Engineer: What is the target, and where is the site?

Analyst: It is a MerR family transcriptional regulator from Bacillales, possibly just one domain of it. The site spans two helical stretches and the loop between them.

Engineer: The target sequence is: MTYHFEIGWCSMRYRLCELPELLEIPRTTIRNWLTIFHEFIPTVHQGKSVFYDQHAVSVLKRIRFLREHLYSHSTIKEILLEEGYETVVITSVI

The starting binder, a nanobody, is: QVQLVESGGGLVQAGGSLRLSCAASGSNVSFSDSGWYRQAPGKQRELVAAITKRGITNYADSVKGRFTLSRDNAKNTVYLQMNSLKPEDTAVYYCNVLEQPMYWGQGTQVTVSS

Backbone model:
């Protein structure tokens, strides 16, 4: 757990290195999922550091469950959309 | 507390069909994602089929095309239709509700004779 600077506004944010223990998922697996499912996993940038909030954690937990039940990556994306997990907004639609 | 009751198991000849049911009851629980597992004597429990709350299914390769998982949310029940049964499908079949904590039923025996 990383100490954060949010005085008066307390929220839990995690670095990538903290996620494997929190989620009981190997780090390499999490990195793969962050790549594959990037549109569903928001990041919080603070200076040069990248953090993951509770929304990101809940998406990763959902992916873990679905992978444990052998759903393919493409089917998982369909499920996440259908269940109302928001995609990360792409600001440049060209 | 969720209570799960599996039913529909029994003895059937190879090539036959069975329909398993898993009914969930308990205080204020909507039936969530669910799955069926099986365990033959001396073997590890294995996933058979899973279904999301919205009805998206997945199947183990060994049962694809033969088994169909469906749900009736109004009755908090999932159904596993098993067709073209083989002796290797003989096992105790367990359903679960995939919540925190994960809940299991007591199992129902399926025996497929050759």
């Amino acid at each position: 757990m990383t100490y954060h600077f949010e005085i008066g506004w307390c929220s839990m944010r995690y670095r990538l290195c903290e996620l494997p223990e929190l989620l009981e998922i190997p780090r390499t697996t999490i990195r793969n999922w962050l790549t594959i499912f990037h549109e569903f996993i928001p990041t919080v940038h603070q200076g040069k550091s990248v953090f993951y909030d509770q929304h990101a954690v809940s998406v990763l937990k959902r992916i873990r469950f679905l992978r444990e039940h052998l759903y393919s990556h493409s089917t998982i994306k369909e499920i996440l959309l259908e269940e109302g997990y928001e995609t990360v907004v792409i600001t440049s639609v060209i | 507390q969720v209570q799960l009751v599996e039913s529909g198991g029994g003895l059937v000849q190879a090539g036959g069909s069975l329909r398993l049911s898993c009914a969930a009851s308990g205080s204020n629980v909507s039936f969530s994602d669910s799955g069926w597992y099986r365990q033959a004597p001396g073997k590890q429990r294995e996933l058979v089929a899973a279904i999301t709350k919205r009805g998206i299914t997945n199947y183990a390769d060994s049962v694809k095309g033969r088994f169909t998982l469906s749900r009736d949310n109004a009755k908090n029940t999932v159904y596993l239709q098993m067709n073209s049964l083989k002796p290797e499908d003989t096992a105790v079949y367990y359903c679960n509700v995939l919540e925190q904590p994960m809940y299991w039923g007591q199992g129902t025996q399926v025996t497929v004779s050759s």

How should I read the results?

Analyst: Every structure and every verdict on binding here is computed, not measured. Numbering is sequential along each chain, with no antibody scheme. Swaps are always in the binder, and the partners they touch belong to the target. Each variant is compared with its parent, the best design so far.

Engineer: Take I56L, in CDR2. I56 rests against the target's I79 and makes a backbone hydrogen bond with Y71.

Analyst: The modelled interaction gets weaker, and the variant has no reliable placement. Leucine is just as hydrophobic but branches farther from the backbone, so shape probably matters here.

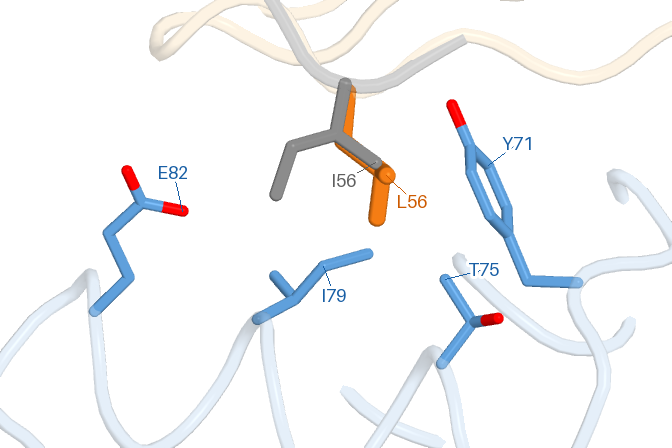
I56L near target Y71, T75, I79 and E82, with the old side chain gray, the new one orange and target residues blue. Throughout, dashed lines are the polar contacts of just the one model drawn; the description keeps to bonds found in a majority of the models.

Engineer: What about I51F? I51 only grazes Y71.

Analyst: Predicted affinity decreases, with no dependable pose. That faint contact explains little, though a bulky ring might disturb CDR2.

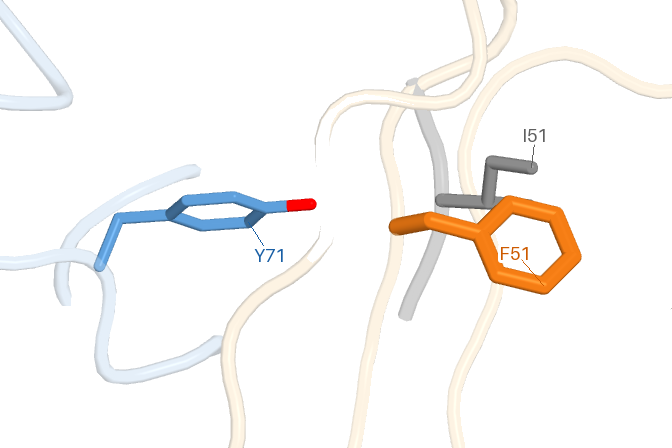
I51F beside target Y71.

Engineer: S34V changes a CDR1 residue with no lasting target contact.

Analyst: It is a poorer predicted binder, and its position on the target is uncertain. The contacts offer no explanation.

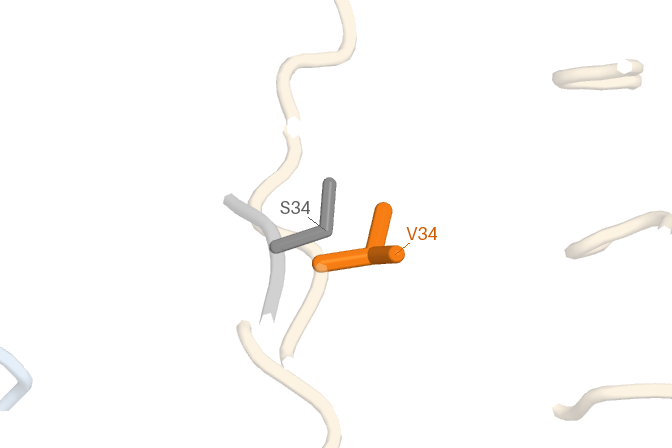
S34V, with no target residue close enough to draw.

Engineer: And A50G with T57S? A50 lies against H69 and Y71, with a backbone hydrogen bond to Y71, while T57 just brushes Y71.

Analyst: The modelled interaction weakens, leaving no trustworthy pose. Glycine may give up useful packing and loosen the backbone, but this variant cannot separate the swaps.

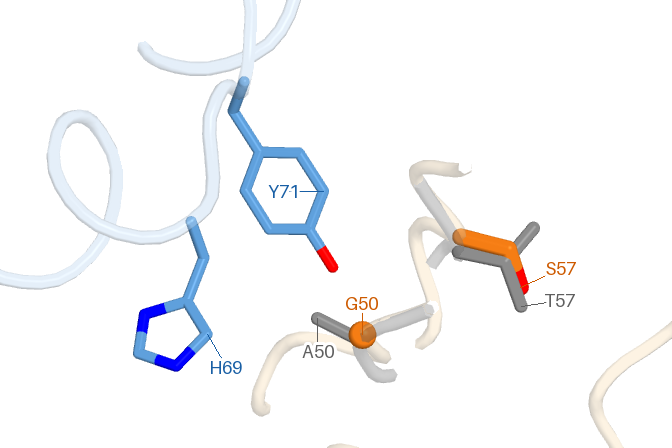
A50G and T57S with target H69 and Y71.

Engineer: Suppose T52R accompanies I56L. T52 lightly touches R62, L66, Y71, I79 and E83, and I56 has its Y71 and I79 contacts.

Analyst: Predicted affinity falls, and the binder finds no settled position. I56L lowers it even alone, so the arginine's share is unclear.

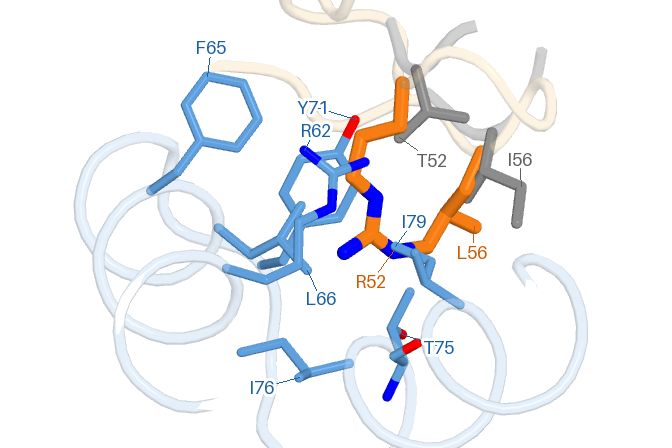
T52R and I56L among target R62, L66, Y71 and I79.

Engineer: How about T52R with N58R? Also in CDR2, N58 hydrogen-bonds to the backbone of H69 and L70 and leans on Y71.

Analyst: This is a far poorer predicted binder, without a credible pose. Long, charged side chains may crowd the surface around Y71, though neither swap is isolated.

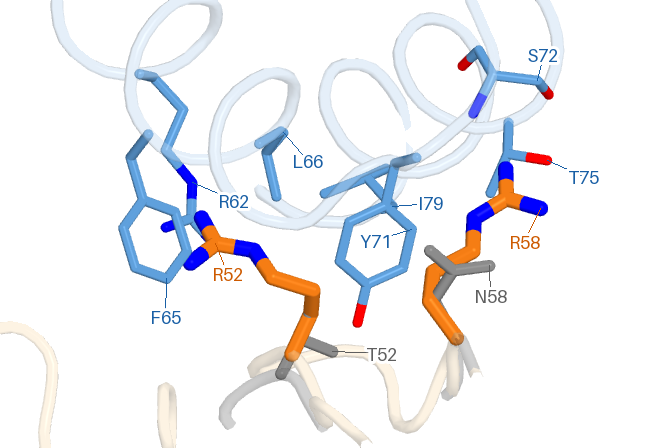
T52R and N58R near target R62, L66, Y71 and I79.

Engineer: In CDR1, D33 forms a salt bridge with R62 and contacts F65, while sitting near the like-charged E83. What does D33Q do?

Analyst: The modelled interaction gets weaker, and the placement becomes unreliable. Neutral glutamine plausibly gives up the salt bridge without offering enough in return.

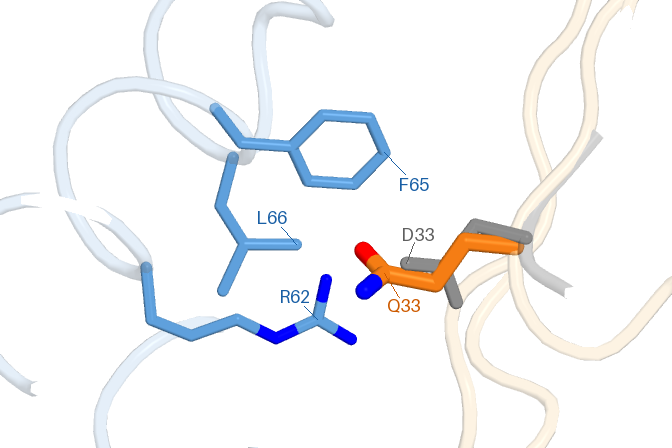
D33Q with target R62, F65 and L66.

Engineer: Then D33W with I51G, replacing that same aspartate and the isoleucine that skims Y71?

Analyst: Predicted affinity is about unchanged. W33 lies against F65, L66, H69 and Y71, and G51 still skims Y71. The binder's E99 takes over the R62 salt bridge and meets F65, its Y37 presses against H69, and its L98 leaves F65. Aromatic packing and the substitute bridge may offset losing the aspartate. The parent stays.

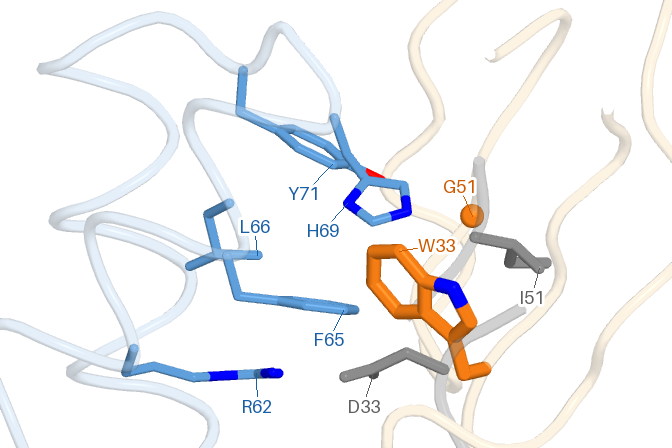
D33W and I51G with target R62, F65, L66, H69 and Y71.

Engineer: What of N58S, at the asparagine that bonds to the H69 and L70 backbone and touches Y71?

Analyst: Predicted affinity increases, making this the parent. S58 keeps the H69 bond and the Y71 contact but drops the L70 bond, while the binder's T52 settles against Y71. A smaller polar side chain may let CDR2 sit closer.

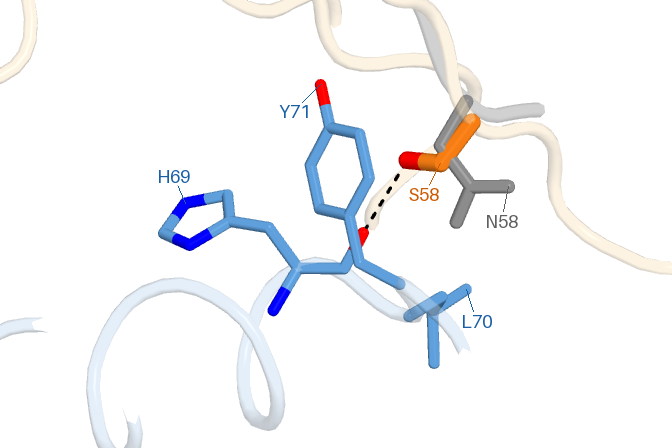
N58S beside target H69, L70 and Y71.

Engineer: T52 now rests against Y71 and I79. What happens with T52V?

Analyst: The modelled interaction holds about level, so the swap is not kept. Valine, similar in shape, retains those contacts, suggesting the hydroxyl is dispensable. The binder's I56 gains packing with Y71, but its D33 loses F65 and its R54 loses a salt bridge with E82.

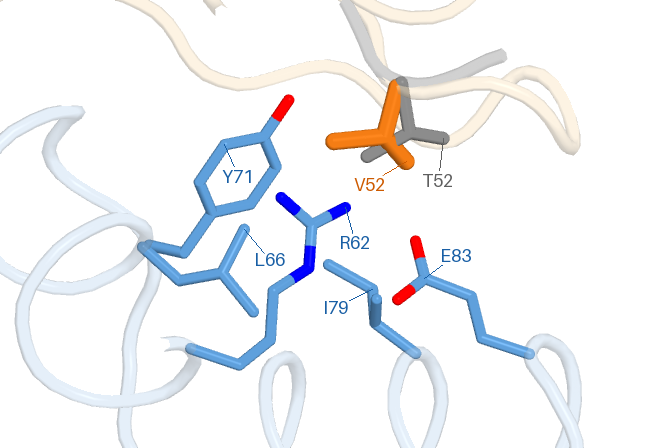
T52V among target R62, L66, Y71, I79 and E83.

Engineer: Consider D33P with L98K. D33 pairs with R62 and touches F65, and L98, in CDR3, lies against F65 and H69.

Analyst: Predicted affinity drops sharply, and no convincing pose emerges. Proline cannot form the salt bridge, and lysine brings charge to an aromatic patch. Either or both could be responsible.

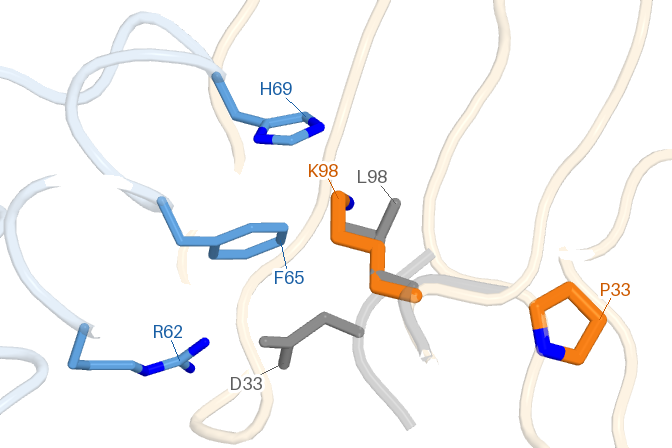
D33P and L98K with target R62, F65 and H69.

Engineer: And F31R with R54V? F31, in CDR1, has no stable target contact. R54, in CDR2, lies along E82 and forms a salt bridge with it.

Analyst: The variant is a better predicted binder and becomes the parent. R31 stays free of steady contact, while V54 nestles against E82 and E83. The binder's K53 now meets E83, though near the like-charged R62, and its I56 rests against Y71. Compact packing may outweigh an exposed salt bridge, but neither swap can be credited alone.

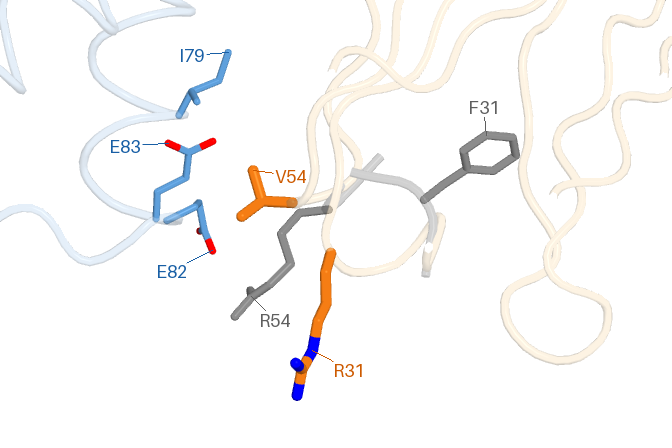
F31R and R54V, with target I79, E82 and E83.

Engineer: What about I51Y with S58P? I51 grazes Y71, and S58 touches it while bonding to the H69 backbone.

Analyst: The modelled interaction gets much weaker, and the binder shifts. Y51 only grazes Y71, and P58 contacts Y71 and T75 without the H69 bond. The binder's D33 leaves R62, F65 and E83 to hydrogen-bond with Y71, while its Y37 reaches the H69 backbone and L70. Proline cannot donate a hydrogen bond, and a ring at 51 has already fared poorly, so both may contribute.

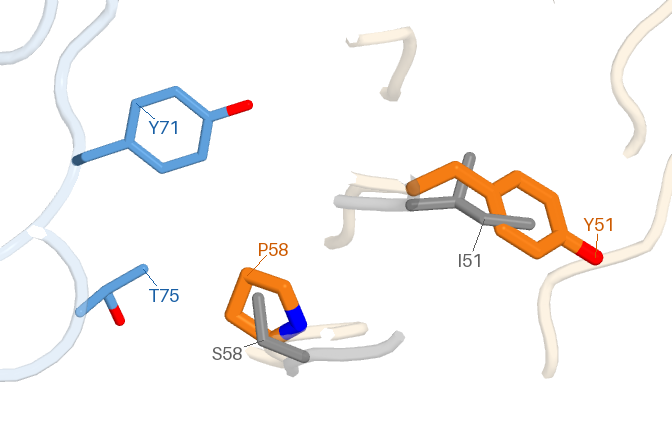
I51Y and S58P with target Y71 and T75.

Engineer: S58T keeps a hydroxyl where serine bonds to H69 and touches Y71. How does it fare?

Analyst: Predicted affinity decreases. T58 touches Y71 but misses the H69 bond, and packing is lost between the binder's A50 and H69, and its I56 and Y71. The added methyl probably spoils a close fit.

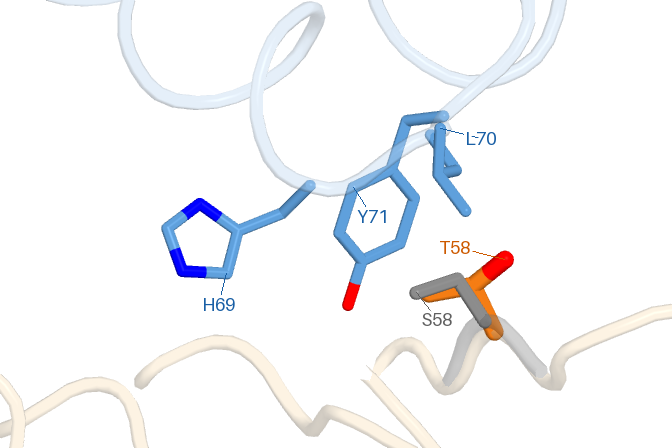
S58T beside target H69, L70 and Y71.

Engineer: And V54I with S58A? V54 sits against E82 and E83, and S58 has its H69 bond and Y71 contact.

Analyst: That gives a poorer predicted binder. I54 additionally reaches I79. A58 contacts L70 and Y71 but lacks the hydrogen bond, and the binder's A50 loses H69. The missing bond is a likely cause, as with threonine, though V54I may contribute.

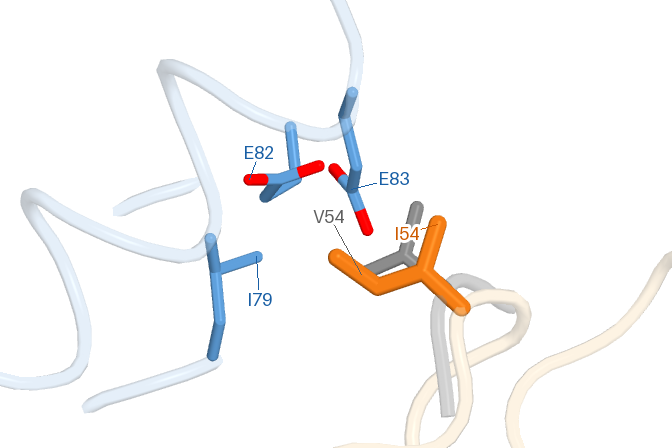
V54I with target I79, E82 and E83.

Engineer: E99Q alters a CDR3 residue that makes no persistent contact in this parent.

Analyst: Predicted affinity hardly moves, and the parent stays. Q99 has no regular partner either, so the charge appears unimportant while the binder's D33 pairs with R62.

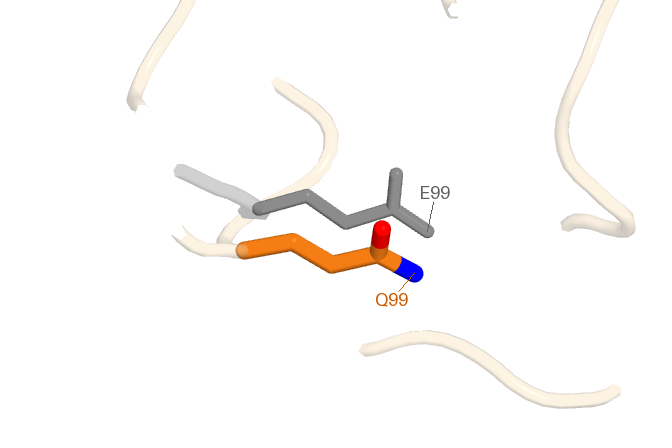
E99Q, with no target residue near enough to show.

Engineer: What does T57S do by itself, given that T57 merely brushes Y71?

Analyst: The modelled interaction stays much the same, and the swap is left behind. S57 brushes Y71 too, although the binder's I56 loses its packing there. This points toward A50G as the cause of the earlier pair's decline, albeit in a different parent.

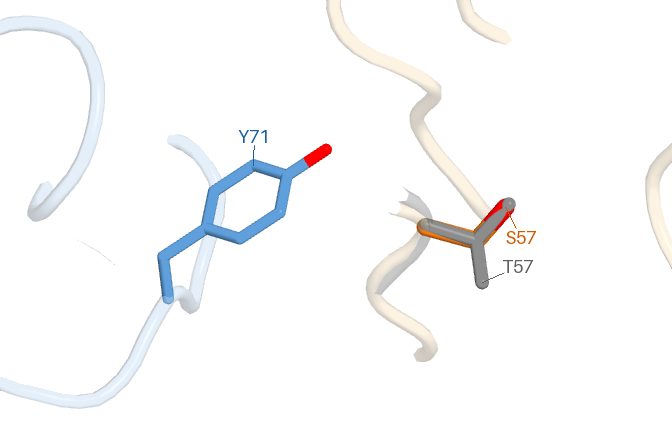
T57S beside target Y71.

Engineer: How about A50Y with T52V? A50 contacts H69 and Y71, T52 contacts Y71 and I79, and each has a backbone hydrogen bond with Y71.

Analyst: The modelled interaction gets stronger, and both swaps are kept. The backbone bonds persist, V52 keeps threonine's contacts, and Y50 lies against F65 and H69. The binder's D33 loses F65, and its K53 is no longer close to R62. Since T52V was neutral earlier, the tyrosine's ring packing is the likelier cause, though it is never tried alone.

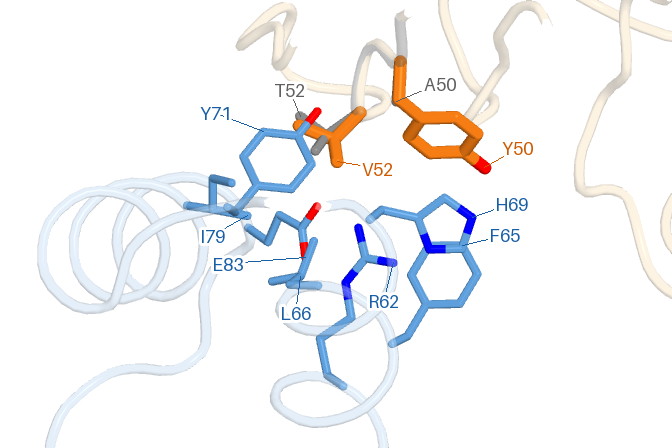
A50Y and T52V with target F65, H69, Y71 and I79.

Engineer: Which design is best overall?

Analyst: That one, carrying F31R, A50Y, T52V, R54V and N58S. It is a far better predicted binder than the start, with a confidently modelled interface. Its sequence is: QVQLVESGGGLVQAGGSLRLSCAASGSNVSRSDSGWYRQAPGKQRELVAYIVKVGITSYADSVKGRFTLSRDNAKNTVYLQMNSLKPEDTAVYYCNVLEQPMYWGQGTQVTVSS

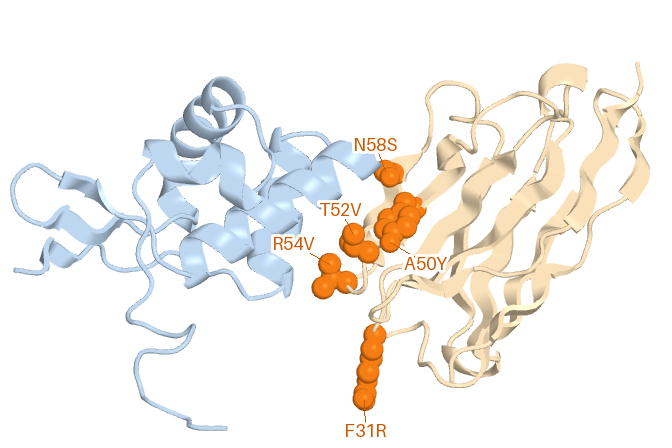
The final complex, with the target pale blue, the binder pale orange and side chains that differ from the start as orange spheres.

Engineer: So what does this target want from a binder?

Analyst: The predictions favor a close fit around the target's H69, L70 and Y71. The binder's CDR2 supplies backbone hydrogen bonds to Y71 from positions 50, 52 and 56, and a small serine at 58 bonds to the H69 backbone. Its framework Y37 hydrogen-bonds to H69, and L47 covers H69 and L70, though neither is varied.

On the helices, they favor tyrosine at binder position 50 and leucine at 98 against the target's F65, with an acid such as D33 facing R62. Valine or threonine at 52 and isoleucine at 56 suit the target's Y71 and I79, and a compact valine at 54 fits beside E82 and E83.

They disfavor leucine at binder position 56, valine at 34, glutamine at 33, aromatic rings at 51 and replacements for serine at 58. On evidence from paired swaps only, also avoid glycine at 50, arginine at 52, proline at 33 and lysine at 98.